Researcher: The target is a STAS domain-containing protein from Xanthomonadaceae, with this sequence: MTATCTRQDDTLTFSGTLDRAAVAGLWTQLQKSVAGVRRFDLSAVDGVDSAGLALLAEIAALAGGPVSVQGHPAGLDELRTAYRLQDDLSFAA

The starting design is a 64-residue minibinder: SLRVRIRFRAKEGEEELGPDVRLMTMFLYRAFERNRDPEAFLAAARRLAEDQGIDFEIEFEDDQ

Predicted starting complex, target first:
């Protein structure tokens, strides 16, 4: 229920549901600590809505490079297609 | 060139938009900057608004 994020090395590991209720806190927690991040581990994430996707995409952009995404939480693939995002959460050129 | 402006409205009982809405707004502007497709952008913005129960206005401006 409560979403969390922890960092180990270059990996951000998320858990819970990434939705509007979660993103403000996670954004505040993470926006200063994204340098060098290269991987999102979403294997413990139950679901992602459009706010959660926006969080992930903006964190990836702040990290300054493509990230690899591990896991297929409910909602992510449909939303990524709807917003024309690639697997690394970057926009297609 | 076409420019776009998004204006979100605070829901009843809120005086100012929170960090969550501001984050989603940043994401939508970046999506528009990359796609340059007004119909795709509008569809994305409407989907986000429907998912999140927020209200917003979208204006398209021709760049003279």
């Amino acid at each position: 229920m409560t979403a969390t994020c922890t960092r180990q090395d270059d990996t951000l590991t998320f858990s819970g549901t990434l939705d509007r209720a979660a993103v403000a806190g996670l954004w505040t927690q993470l926006q200063k600590s994204v340098a060098g991040v290269r991987r999102f581990d979403l294997s413990a994430v139950d679901g992602v809505d459009s706010a959660g996707l926006a969080l992930l995409a903006e964190i990836a952009a702040l990290a300054g490079g493509p990230v690899s995404v591990q896991g297929h939480p409910a909602g992510l693939d449909e939303l990524r297609t709807a917003y024309r995002l690639q697997d690394d959460l970057s926009f297609a050129a | 060139s076409l420019r776009v402006r998004i204006r979100f409205r605070a829901k009843e009982g809120e005086e100012e938009l929170g960090p969550d809405v501001r984050l989603m707004t940043m994401f939508l502007y970046r999506a528009f900057e990359r796609n340059r497709d007004p119909e795709a952008f509008l569809a994305a913005a409407r989907r986000l608004a429907e998912d999140q129960g927020i209200d917003f206005e979208i204006e398209f401006e021709d760049d003279q």

Where does it sit?

Modeller: Its two helices lie across a mostly helical site, where the target's nonpolar V23, W27, L55 and F91 mix with charged R20, E58 and R84. All structures and binding changes here are computed predictions, not observations.

Researcher: Would the binder lose grip with A to G at position 10 and A to L at position 40?

Modeller: No, its predicted grip tightens, making this the running best. Loop position 10 has no steady target contact either way. In helix 2, leucine rests against target R84, which alanine only grazed. That reach may help, though neither substitution is tested alone.

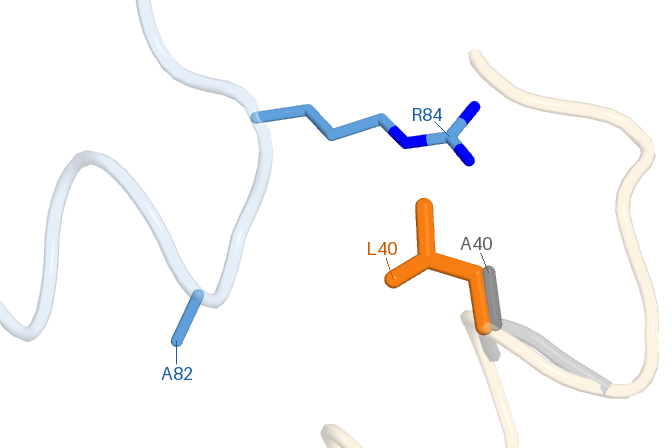
A to L at position 40 near target A82 and R84, with the old side chain gray, the new orange and target residues blue. Only one of the repeated predictions is pictured each time, with dashes for its possible hydrogen bonds; some don't hold up in repeat predictions, and the text doesn't count them.

Researcher: Does L to W at position 48 bind more tightly than the running best?

Modeller: No, predicted binding is weaker. Both side chains touch target S50 from helix 2, but binder D51 loses its hydrogen bond to that serine. The bulky ring may unsettle its neighbours, and leucine stays.

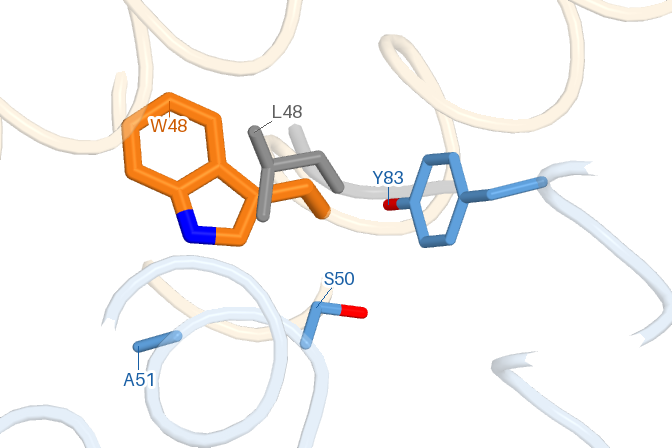
L to W at position 48, with target S50, A51 and Y83.

Researcher: Is D to R at position 51 favourable or unfavourable?

Modeller: Unfavourable, as modelled. This helix 2 aspartate hydrogen-bonds to target S50, whereas arginine finds no steady partner, and binder Q52 also loses its bond there. A short acceptor seems to suit that hydroxyl better.

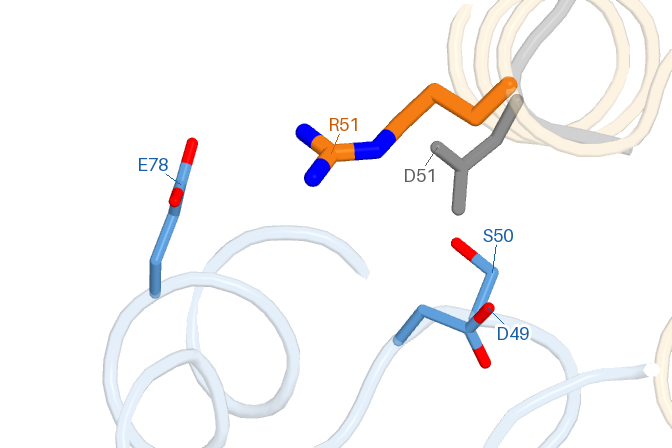
D to R at position 51, with target D49, S50 and E78.

Researcher: How would you characterise L to F at position 23?

Modeller: Predicted binding improves, and this becomes the running best. In helix 1, phenylalanine keeps leucine's contacts with target V23, W27, L55 and E58 and adds A54, plausibly fitting this largely nonpolar patch better.

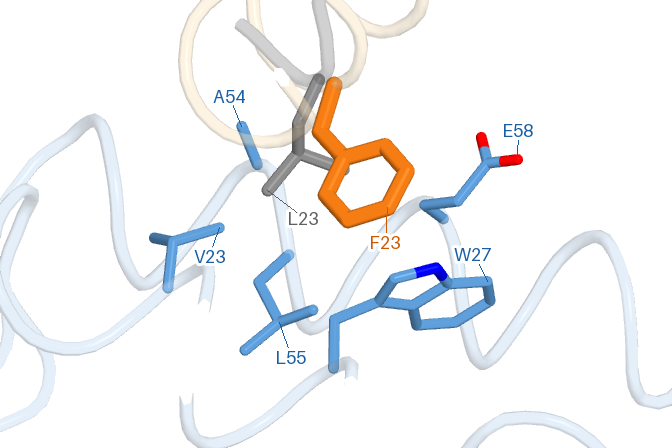
L to F at position 23, with target V23, W27, A54, L55 and E58.

Researcher: Evaluate P to L at position 19, F to V at position 23 and A to E at position 43.

Modeller: Predicted affinity decreases. In helix 1, leucine adds target W27 to proline's contact with A24, while valine loses target A54 and L55. Position 43, in helix 2, gains no steady partner. None is kept.

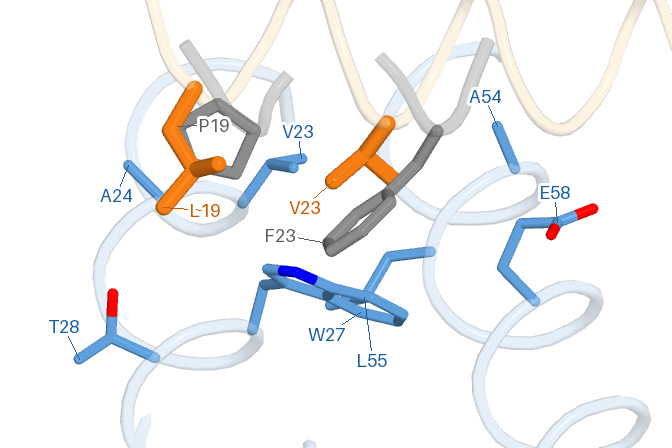
P to L at position 19 and F to V at position 23, with target A24, W27 and L55.

Researcher: Would A to L at position 44 loosen the grip?

Modeller: Yes, greatly, in the prediction. Either residue meets target Y83 from helix 2, but helix 1 contacts shift, with binder F23 leaving target E58. The extra bulk may alter how the binder sits.

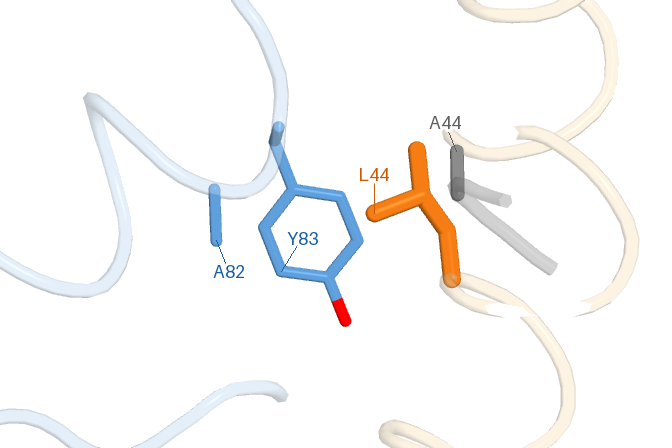
A to L at position 44, with target A82 and Y83.

Researcher: Does combining E to D at position 16, A to E at position 43 and A to L at position 44 tighten binding?

Modeller: Yes, modelled binding is tighter, and all three enter the running best. Binder E43 forms a salt bridge with target R84, position 44 still meets target Y83, and loop position 16 remains unengaged. The charge pairing may offset leucine's cost, but its contribution is not isolated.

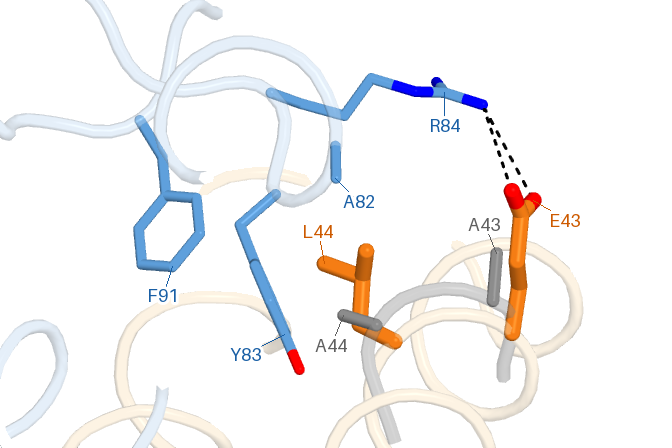
A to E at position 43 and A to L at position 44, with target Y83 and R84.

Researcher: Is a mutant with L to A at position 17, F to V at position 23 and T to I at position 25 favourable or unfavourable?

Modeller: Neither; it is predicted to be about neutral and is not kept. Valine retains phenylalanine's partners and adds target A54, suggesting the ring is dispensable here. Positions 17 and 25 have no steady target contact.

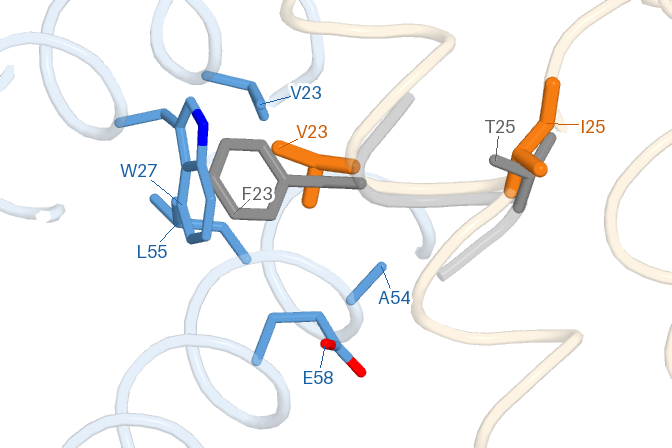
F to V at position 23 and T to I at position 25, with target W27, A54 and L55.

Researcher: Characterise K to A at position 11, P to L at position 19 and F to V at position 23.

Modeller: Predicted binding suffers. Leucine again reaches target W27, while valine loses target L55. Loop position 11 stays off the interface.

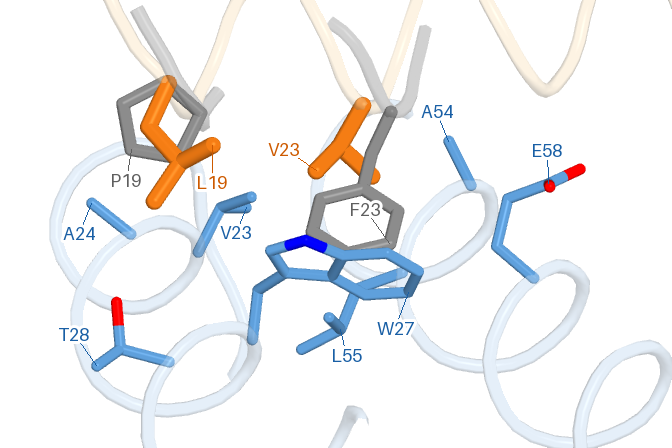
P to L at position 19 and F to V at position 23, with target A24, W27 and L55.

Researcher: How does affinity respond to V to A at position 4, P to L at position 19 and F to V at position 23?

Modeller: Computed affinity falls. Leucine gains target W27 and valine drops target L55, as before. Position 4, in strand 1, has no steady target partner.

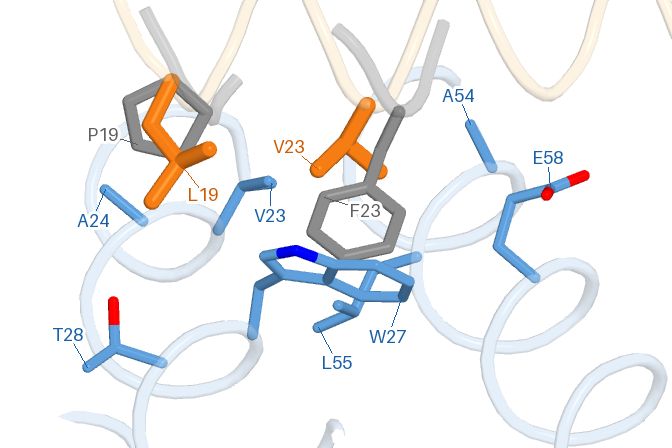
P to L at position 19 and F to V at position 23, with target V23, W27 and E58.

Researcher: Would R to V at position 30 cost grip?

Modeller: Yes, predicted grip loosens sharply. From helix 1, arginine forms a salt bridge with target E58, hydrogen-bonds to the A57 backbone and touches A61 and F91. Valine keeps only F91, presumably lacking the reach and charge for the rest.

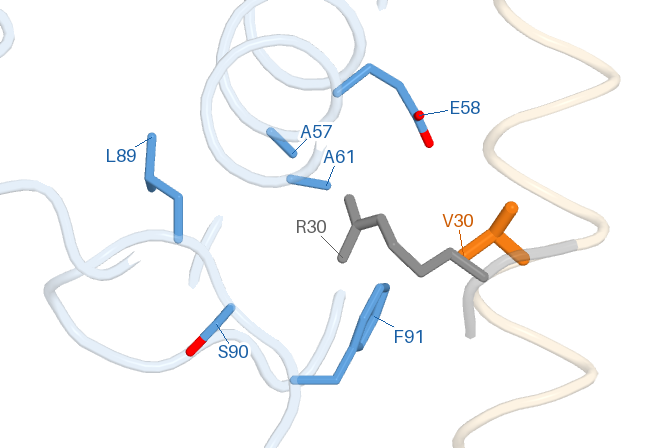
R to V at position 30, with target A57, E58, A61 and F91.

Researcher: Does P to L at position 19 alone bind more tightly?

Modeller: No, predicted binding is far weaker. Leucine trades target A24 for W27, and binder M26 and F27 lose target E58. Proline's rigid ring may help position the start of helix 1.

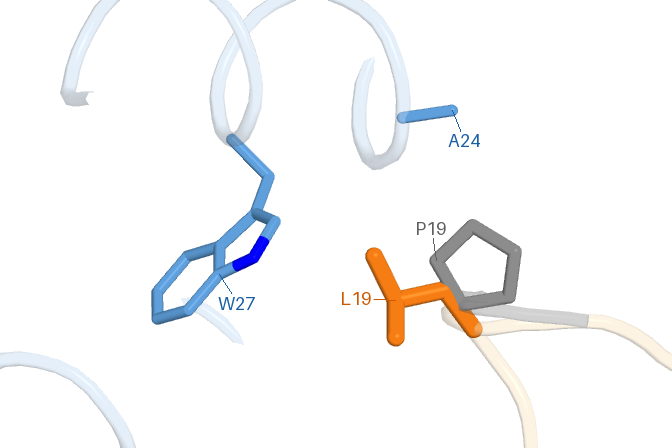
P to L at position 19, with target A24 and W27.

Researcher: Is V to A at position 4 alone favourable or unfavourable?

Modeller: Strongly unfavourable, as computed. Neither residue steadily touches the target, yet binder P19 loses target A24 and binder D20 loses target V23. Valine may support the fold; direct contacts don't explain the result.

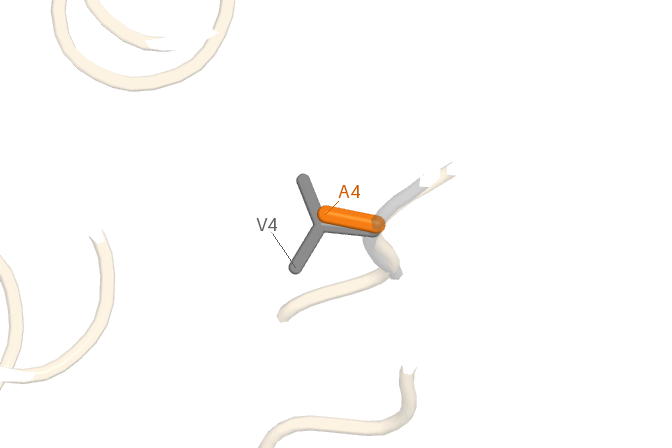
V to A at position 4, with the old binder overlaid on the new pose and no target residue near enough to draw.

Researcher: Characterise R to M at position 34, R to S at position 47 and Q to E at position 52.

Modeller: Predicted binding suffers badly. Previously, binder R34 hydrogen-bonded to target F91's backbone, binder R47 lay against target A82 and Y83, and binder Q52 bonded to target D49 and S50. Glutamate might repel D49, but the mutant cannot be placed reliably, so its contacts are unknown.

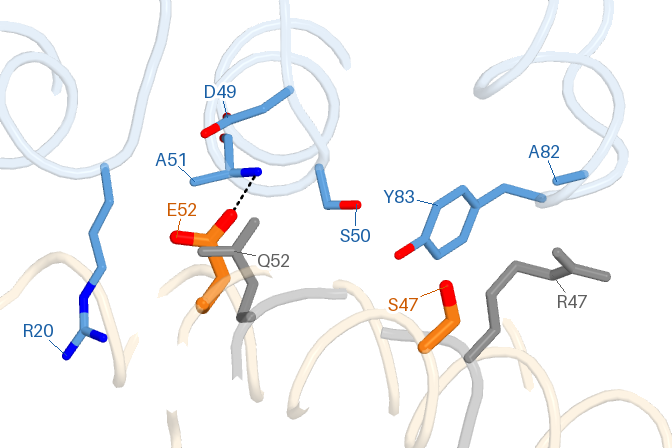
R to S at position 47 and Q to E at position 52, with target D49, S50 and Y83.

Researcher: Evaluate P to L at position 19 with F to L at position 41.

Modeller: Expected affinity decreases. Position 19 again exchanges target A24 for W27, and binder F27 loses target E58. Position 41, in helix 2, makes no steady target contact.

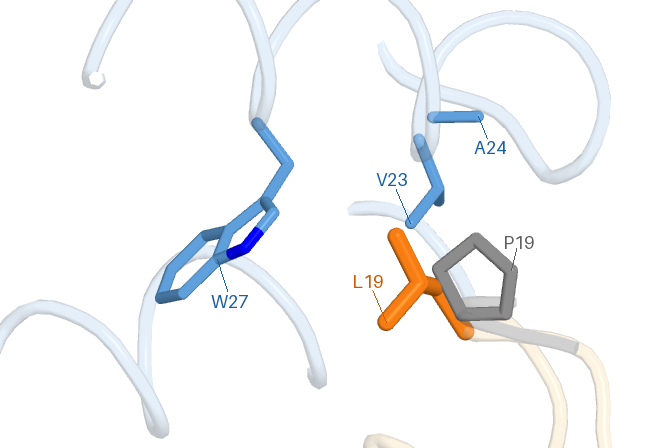
P to L at position 19, with target V23, A24 and W27.

Researcher: Would G to S at position 13 with F to V at position 23 weaken the grip?

Modeller: No, modelled grip stays about the same, so the running best stands. Valine keeps the ring's partners, including target L55, and adds A54. Loop position 13 remains off the interface.

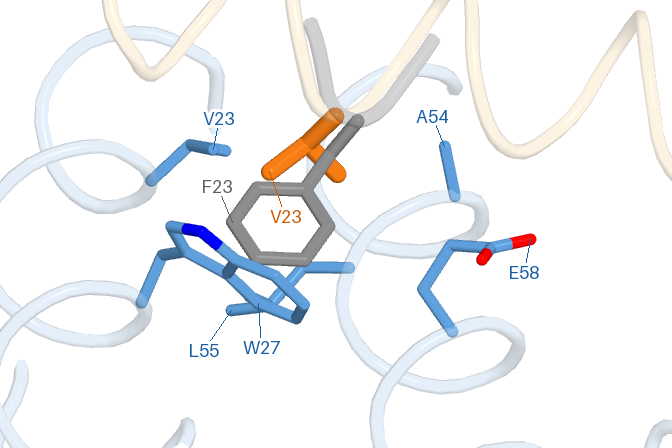
F to V at position 23, with target W27, A54 and L55.

Researcher: Does P to L at position 19 with I to V at position 58 tighten binding?

Modeller: No, predicted binding is much weaker. Leucine leaves target A24 for W27, and binder L48 loses target S50. Binder position 58, in strand 2, has no steady target partner either way.

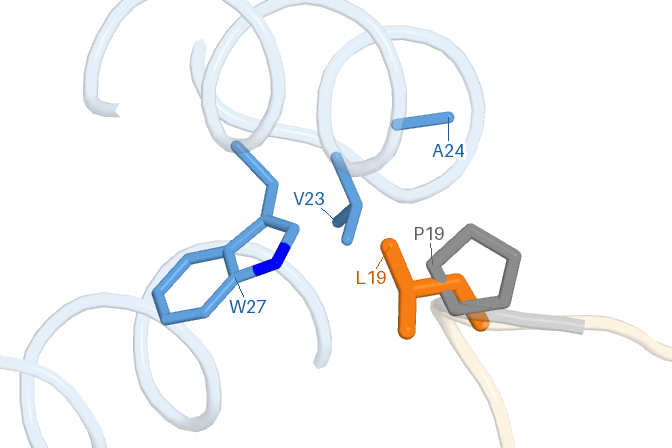
P to L at position 19, with target V23, A24 and W27.

Researcher: Which design is best overall?

Modeller: The one carrying G10, D16, F23, L40, E43 and L44, predicted to bind far better than the start, with a confidently modelled interface: SLRVRIRFRGKEGEEDLGPDVRFMTMFLYRAFERNRDPELFLELARRLAEDQGIDFEIEFEDDQ

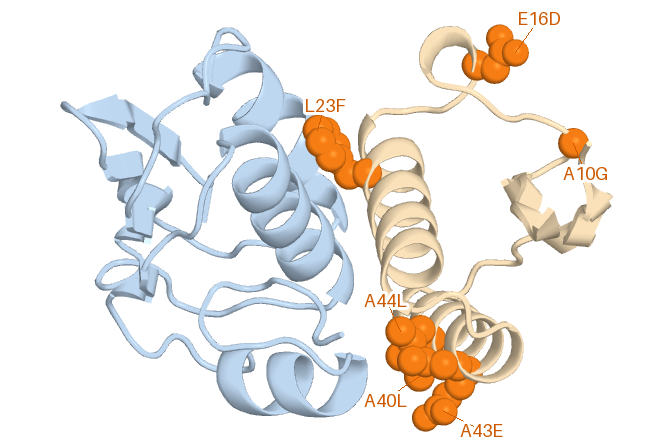
The final complex, with the target pale blue, the binder pale orange and side chains changed from the start as orange spheres.

Researcher: What does this target want from a binder?

Modeller: On helix 1, the predictions favour proline at 19, aspartate at 20 pairing with target R20, and arginine at 30 pairing with target E58. Position 23 suits a nonpolar residue against target W27 and L55: phenylalanine, or apparently valine when proline 19 remains. Binder F27 and R34 cover target F91.

On helix 2, they favour leucine at 40 and glutamate at 43 against target R84, each supported only in combination, and polar D51 and Q52 around target S50.

They disfavour leucine at 19, valine at 30, tryptophan at 48, arginine at 51, leucine at 44 without its accompanying substitutions, and the joint replacement at 34, 47 and 52. Even away from the interface, they favour keeping valine at 4 over trimming it to alanine.